# Editing a nanobody against a DUF971 domain-containing protein

Our starting design was a nanobody that sat with its CDR2 and CDR3 loops alongside strands of its target, a DUF971 domain-containing protein from Myxococcota. Every structure and binding effect here was computed, and none was measured in a laboratory.

The target: MSETIQPVEIHAPQGAQRLEIVWEDGVRAGYSHRVLRGFCPCAKCQGHQGPIQWLEYIEAYPPEKLLIDEIFEVGSYAIGFKFSDGHSTGIYRYGLLRALTGLEGRSFEQLRTVSFER

The starting nanobody: QVQLVESGGGSVQAGGSLRLSCAASGSISSFKAIAWFRQAPGKGREGVAVILSVKIYFDAVKGRFTISQDNAKNTLYLQMNSLKPEDTAMYYCAASNSPRIRLDGEDDLPDVYWGQGTQVTVSS

Here is the predicted structure of the unmutated complex.
């Protein structure tokens, strides 16, 4: 999964509510900070087992709490983010990041119907 | 200890191009992150582009600047195309043993090594 498709570029404008990722297969995709925060894979957000699901409490967050303050790499397989709400414990494997493609702009009802493997 | 020396700055007309270089005295590939930052007069230092395993580009430089490195020459580059007056700034090379990069350009991370900077001036 992650060893098949990897990101090659990230465009992360300050103050924007989104990232753009260029993948090694040529796909260019946008990811809202809302979607990234709302599918945070960490144990505090998702527990230790089960699929990664939409965090419904994100719906109450103002955009100012969803900015990305930091980007960091974890090994050669994942990226982490520090969000402006102080949350920074999510480790987004490249397979998860790729799977989040196409979710930007979706409604709460749509986001609550999808889930992802750890 | 690592020394970083920038070069390639100068004056250029809007729409022009410049290529910045950063020569390192030690192995640049041993760092977790290598980057270009810039600081316009009276403003804070802001990130331009970073190399981790992936390349990260910030804000107003989307599609115009390209970061790259040549490990054999121990050199980091910033290719700057379609330059605008708002790109006028002192450009700094940075290297860090931390794989974390702040998007607001603050350099409070430990183990960040900075070059002296090279001035880029873009006239309209």

We'll number each chain sequentially, without an antibody numbering scheme. In CDR2, K55 and Y57 made backbone hydrogen bonds along target V8, I10 and A12, while the binder's V54 rested against target P7, V8 and I10. In CDR3, I101 and L103 paired backbones with target I71 and D69. Salt bridges joined binder R100 to target E70, and the binder's framework residue K62 to target E20.

Each candidate was built from the best design so far, the incumbent, and compared with it.

## 1. L52F

With L52F, the predicted association of this binder with the target seemed to hold. This CDR2 leucine had leaned on target E73, and phenylalanine did the same. Elsewhere, binder F58 gained contact with target A12, while binder V54 lost its backbone hydrogen bond to target E73. The larger ring apparently fitted without adding anything useful, so the starting design remained the incumbent.

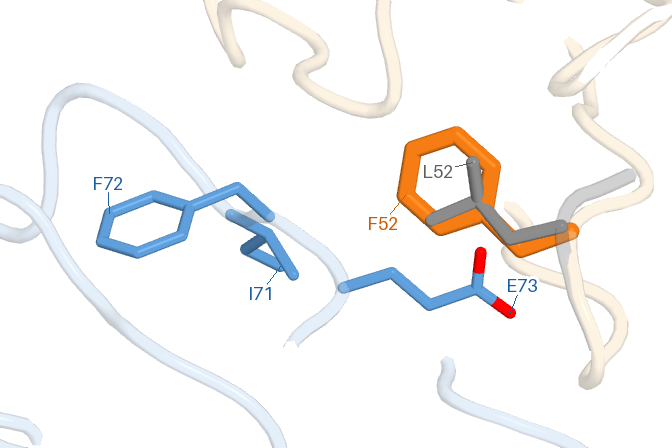
L52F beside target I71, F72 and E73, with the old side chain in gray, the new one in orange and target residues in blue. In every panel, a dashed line is a polar contact in that particular model; the text counts only contacts that most of the models share.

## 2. F58S and P99L

Within the binder, F58S and P99L together greatly decreased its predicted affinity for the target. F58 in CDR2 had only grazed target A12, and P99 in CDR3 had brushed target I71, F72 and E73. The candidate could not be placed reliably, and such light contacts hardly explained so large a loss. A disturbance of the binder's own shape was possible, but neither edit could be singled out. Both were dropped.

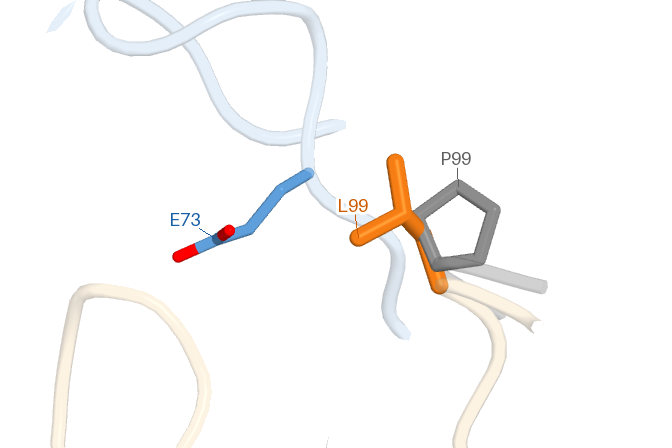
The binder's P99L edit, shown with target E73.

## 3. R102Q

Here's the takeaway for R102Q: predicted binding deteriorated. The CDR3 arginine had lain against target E70, whereas glutamine found no lasting partner. Binder D59 also lost contact with target P13, although binder V54 picked up target E9. A long, positive side chain probably suited this acidic stretch better than a shorter, neutral one, and R102 stayed.

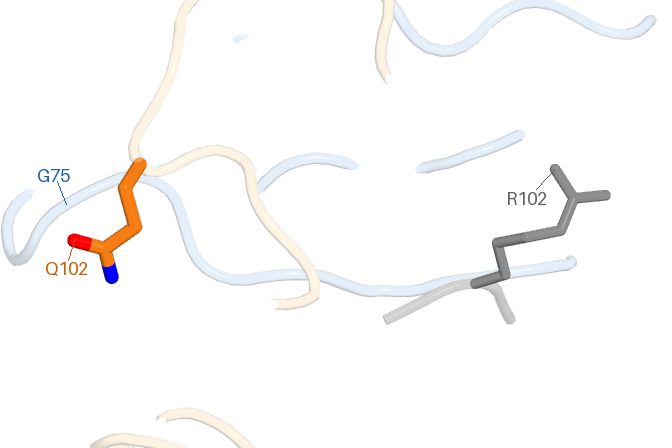
R102Q near target G75, with the old binder laid onto the new pose.

## 4. V54A and R100W

Two edits were made to the binder: V54A and R100W. The predicted outcome for binding was a steep decline, with no dependable model of the complex. Alanine offered less surface where valine had met target P7, V8 and I10. Tryptophan might have replaced arginine's packing against target F72, but it could not form the salt bridge to target E70. Either loss could have mattered, and the incumbent stood.

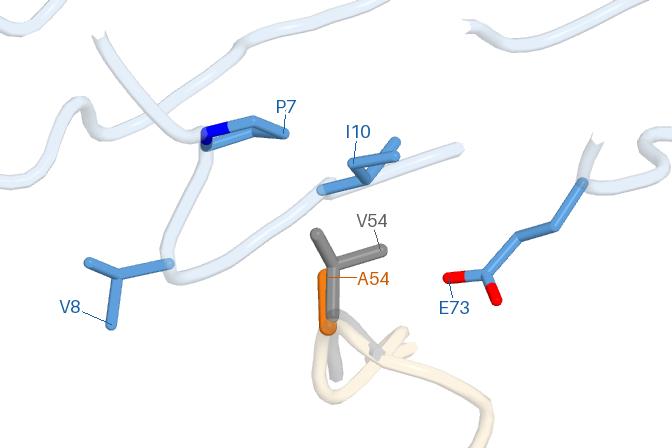
The binder's V54A edit among target P7, V8, I10 and E73.

## 5. Y57G and L103S

With Y57G and L103S, the computed affinity of the binder for the target fell sharply. Y57 had covered target E9 and H11, while L103 had nestled among target A12, I68, D69 and I71. No trustworthy pose emerged, so the explanation was an inference: both loops lost packing surface, and glycine may also have loosened a backbone that had been paired with the target. Neither edit was kept.

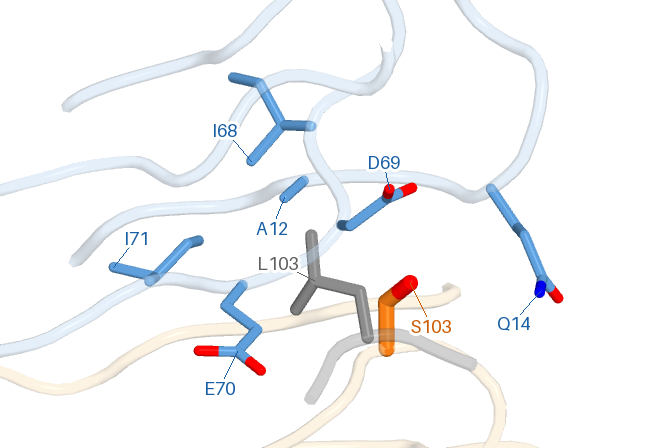
The binder's L103S edit with target A12, Q14 and I68 through I71.

## 6. L52G and F58M

The L52G and F58M candidate was set against the incumbent, and its predicted binding was found to be superior. Glycine gave up most of the contact with target E73, while methionine lightly touched target P13 and Q14 as well as A12. Nearby, binder V54 gained packing against target E9 and binder I56 against target I10, though binder D59 lost target P13.

CDR2 may have settled more closely along the target strand, but we could not credit either edit alone. Both went into the new incumbent.

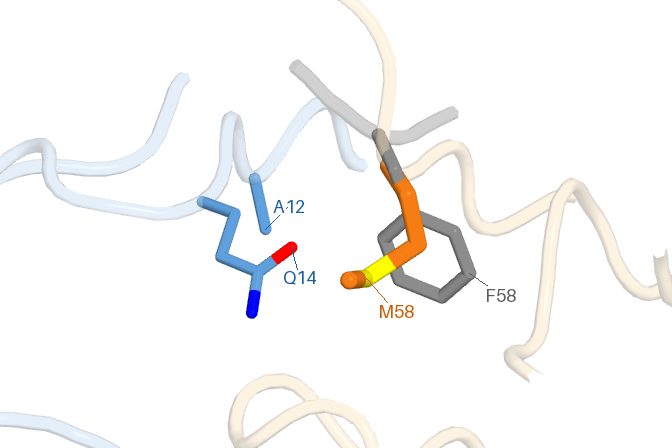
The binder's F58M edit beside target A12 and Q14.

## 7. G105A

With G105A, the modelled association seemed to deteriorate severely. This CDR3 glycine had made no persistent contact with the target, yet adding a methyl group left the binder without a reliable pose. The contacts did not explain that. Glycine allows backbone angles and tight turns that alanine disfavors, so the loop may have depended on that freedom. G105 was retained.

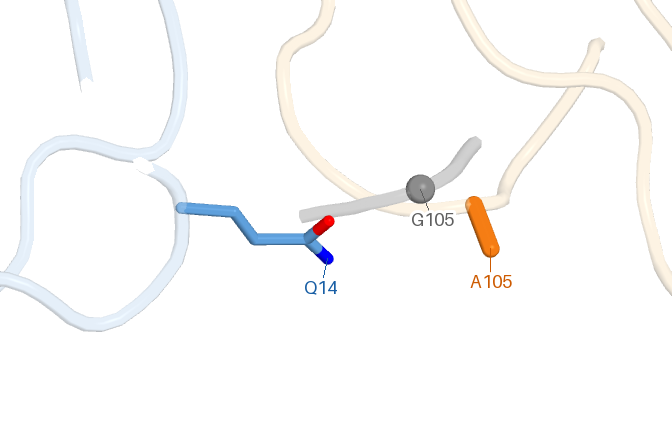
The binder's G105A edit, shown with target Q14.

## 8. V54F and L103E

Within the binder, V54F and L103E decreased the expected affinity by a wide margin. V54 had fitted against target P7 through I10, and L103 against target I68, D69 and I71. The new complex was too uncertain to inspect. Phenylalanine may have crowded the first site, while glutamate would have brought a negative charge next to isoleucines and an aspartate at the second. The pair was discarded.

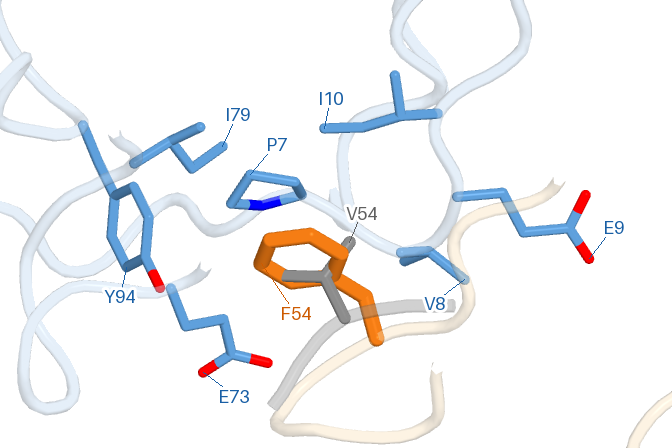
The binder's V54F edit with target P7 through I10, E73, I79 and Y94.

## 9. V54M and Y57H

The takeaway for V54M with Y57H was that computed binding deteriorated. Methionine reached target I79 and Y94 but lost target E9. Histidine preserved the backbone bonds to target I10 and A12 and the packing against target H11, but it also lost E9. Reaching additional residues was therefore no guarantee of a gain, perhaps because the fit along the strand mattered more. The incumbent kept V54 and Y57.

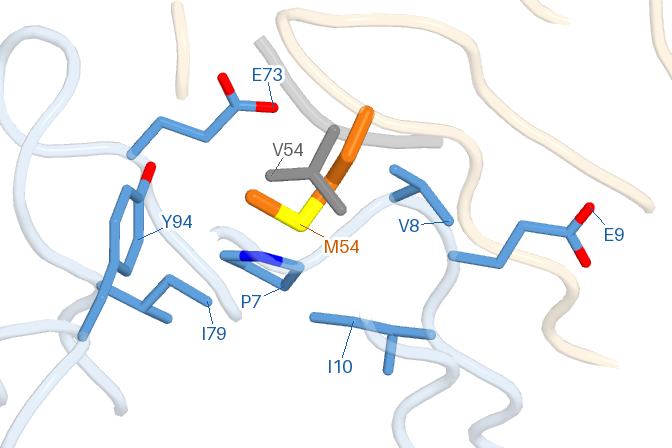
The binder's V54M edit with target P7 through I10, E73, I79 and Y94.

## 10. D104Q

One edit was made to the binder: D104Q. The predicted outcome for binding was an improvement. The CDR3 aspartate had held its negative charge close to target D69, whereas neutral glutamine just skimmed target Q14 and D69. Relief of repulsion was the likely reason, and the gain came despite a lost backbone hydrogen bond between binder P99 and target E73. This candidate became the incumbent, carrying L52G, F58M and D104Q.

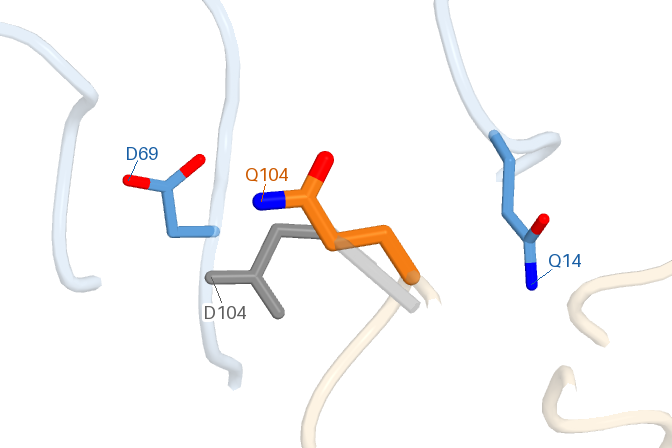
The binder's D104Q edit beside target Q14 and D69.

## 11. G52R and L103S

With G52R and L103S, the binder's predicted affinity fell a long way. In the incumbent, G52 had scarcely reached target E73, and L103 had rested against target I71. An arginine near that glutamate looked chemically plausible, but no credible pose was available to show a salt bridge. L103S had now appeared in two large declines, which cast suspicion on it without clearing G52R. Neither went forward.

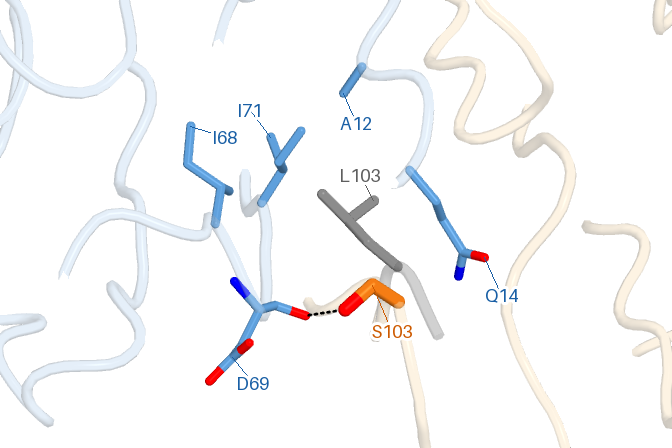
The binder's L103S edit among target A12, Q14, I68, D69 and I71.

## 12. G52L and R100K

Set against the incumbent, the G52L and R100K candidate was found to be superior in modelled binding. The restored leucine packed against target E73 again. Lysine kept arginine's salt bridge to target E70 and its contact with target F72, and it also packed against E70. The backbone bond between binder P99 and target E73 returned.

Either edit could have improved the fit along this strand. Both were adopted, leaving an incumbent that differed from the start by F58M, R100K and D104Q.

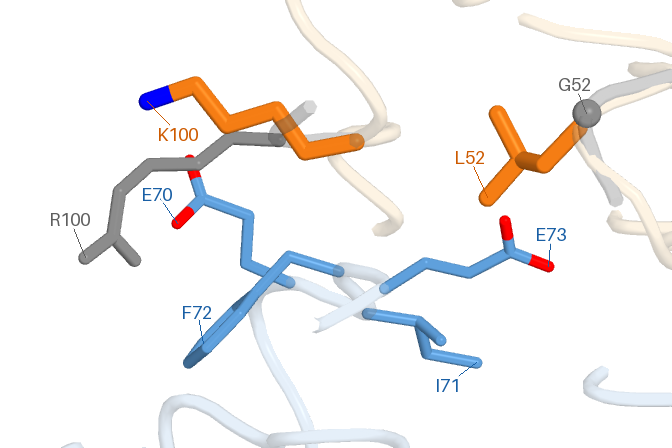
The binder's R100K and G52L edits along target E70, I71, F72 and E73.

## 13. K100A

With K100A, the computed association with the target seemed to deteriorate drastically. Alanine still touched target E70 and F72, but the salt bridge to E70 was gone. Because this edit came alone, it gave us good reason to think that the position needed a long, positively charged side chain, and that mere contact was not enough. The lysine stayed.

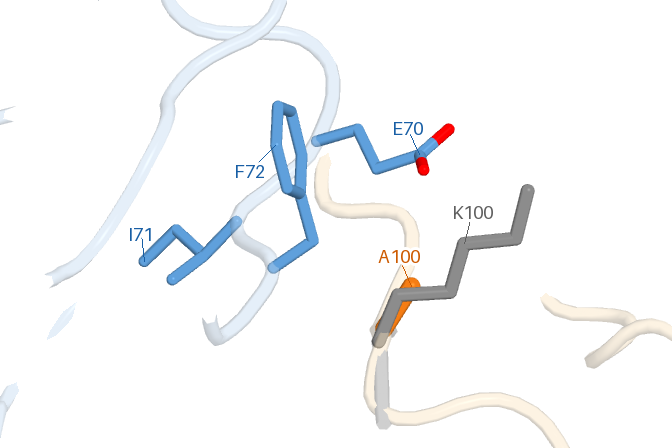
The binder's K100A edit beside target E70, I71 and F72.

## 14. V54G and L103V

Within the binder, V54G and L103V strongly decreased the predicted affinity. Glycine lost the packing against target P7 through I10, leaving only a faint touch on V8. Valine at 103 kept leucine's packing partners but lost the backbone hydrogen bond to target Q14.

The CDR2 pairing also shifted. Binder K55 traded its backbone bonds with target V8 and I10 for contact with target P7 and a salt bridge to target E73. Binder I56 paired with target V8 instead, and binder S53 lost its backbone bond to target E73. This suggested that V54 had helped hold the strands in register, although the two edits were not separated. Both were set aside.

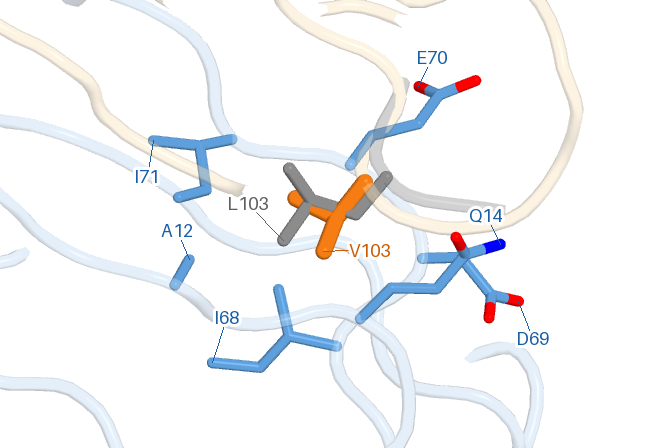
The binder's L103V edit with target A12, Q14 and I68 through I71.

## 15. I34L and P99A

Here's the takeaway for I34L with P99A: predicted binding deteriorated greatly. Position 34 in CDR1 had no stable target contact before or after, and alanine at 99 kept proline's backbone bond to target E73. Binder K100 lost its packing against target E70, which explained little of so large a drop. Altered packing inside the nanobody or a floppier CDR3 may have contributed. The incumbent was unchanged.

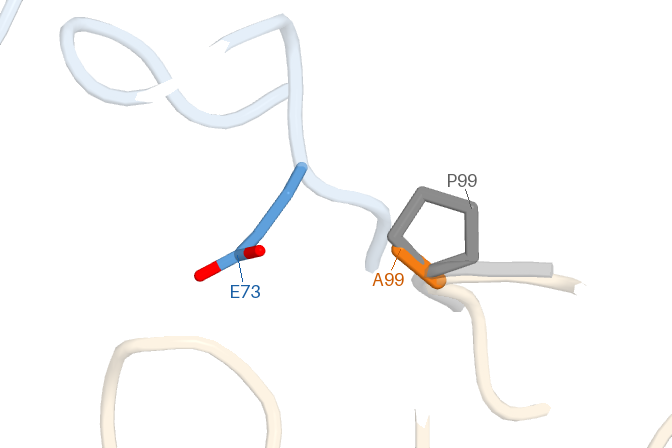
The binder's P99A edit, shown with target E73.

## The resulting design and what the target wanted

The best design was candidate 12, carrying F58M, R100K and D104Q. It was predicted to bind far better than the start, and its interface was modelled with confidence.

Its sequence: QVQLVESGGGSVQAGGSLRLSCAASGSISSFKAIAWFRQAPGKGREGVAVILSVKIYMDAVKGRFTISQDNAKNTLYLQMNSLKPEDTAMYYCAASNSPKIRLQGEDDLPDVYWGQGTQVTVSS

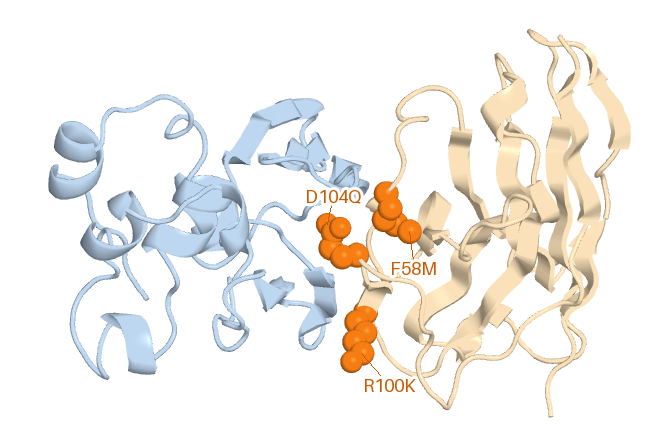
The whole final complex, with the target in pale blue, the binder in pale orange and side chains that differ from the start as orange spheres.

So what did this target want? The predictions favored backbone pairing on two fronts: CDR2 along target V8 to Q14, and CDR3 along target D69 to E73. On the binder, they favored a compact valine at 54, an aromatic tyrosine at 57 and a hydrophobic leucine at 103, with flexible methionine at 58, though all of these were edited only in pairs. Position 52 was more forgiving, accommodating leucine, phenylalanine or, alongside F58M, glycine.

The clearest preferences concerned charge: long, positive side chains at binder positions 100 and 102 facing target E70, and neutral glutamine at 104 beside target D69. The predictions argued against acidic residues near that patch, against shrinking or enlarging V54, and against small or polar replacements for L103. They also favored leaving the binder's G105 and, less certainly, P99 alone, probably because those residues shaped the loop that presented the contacts.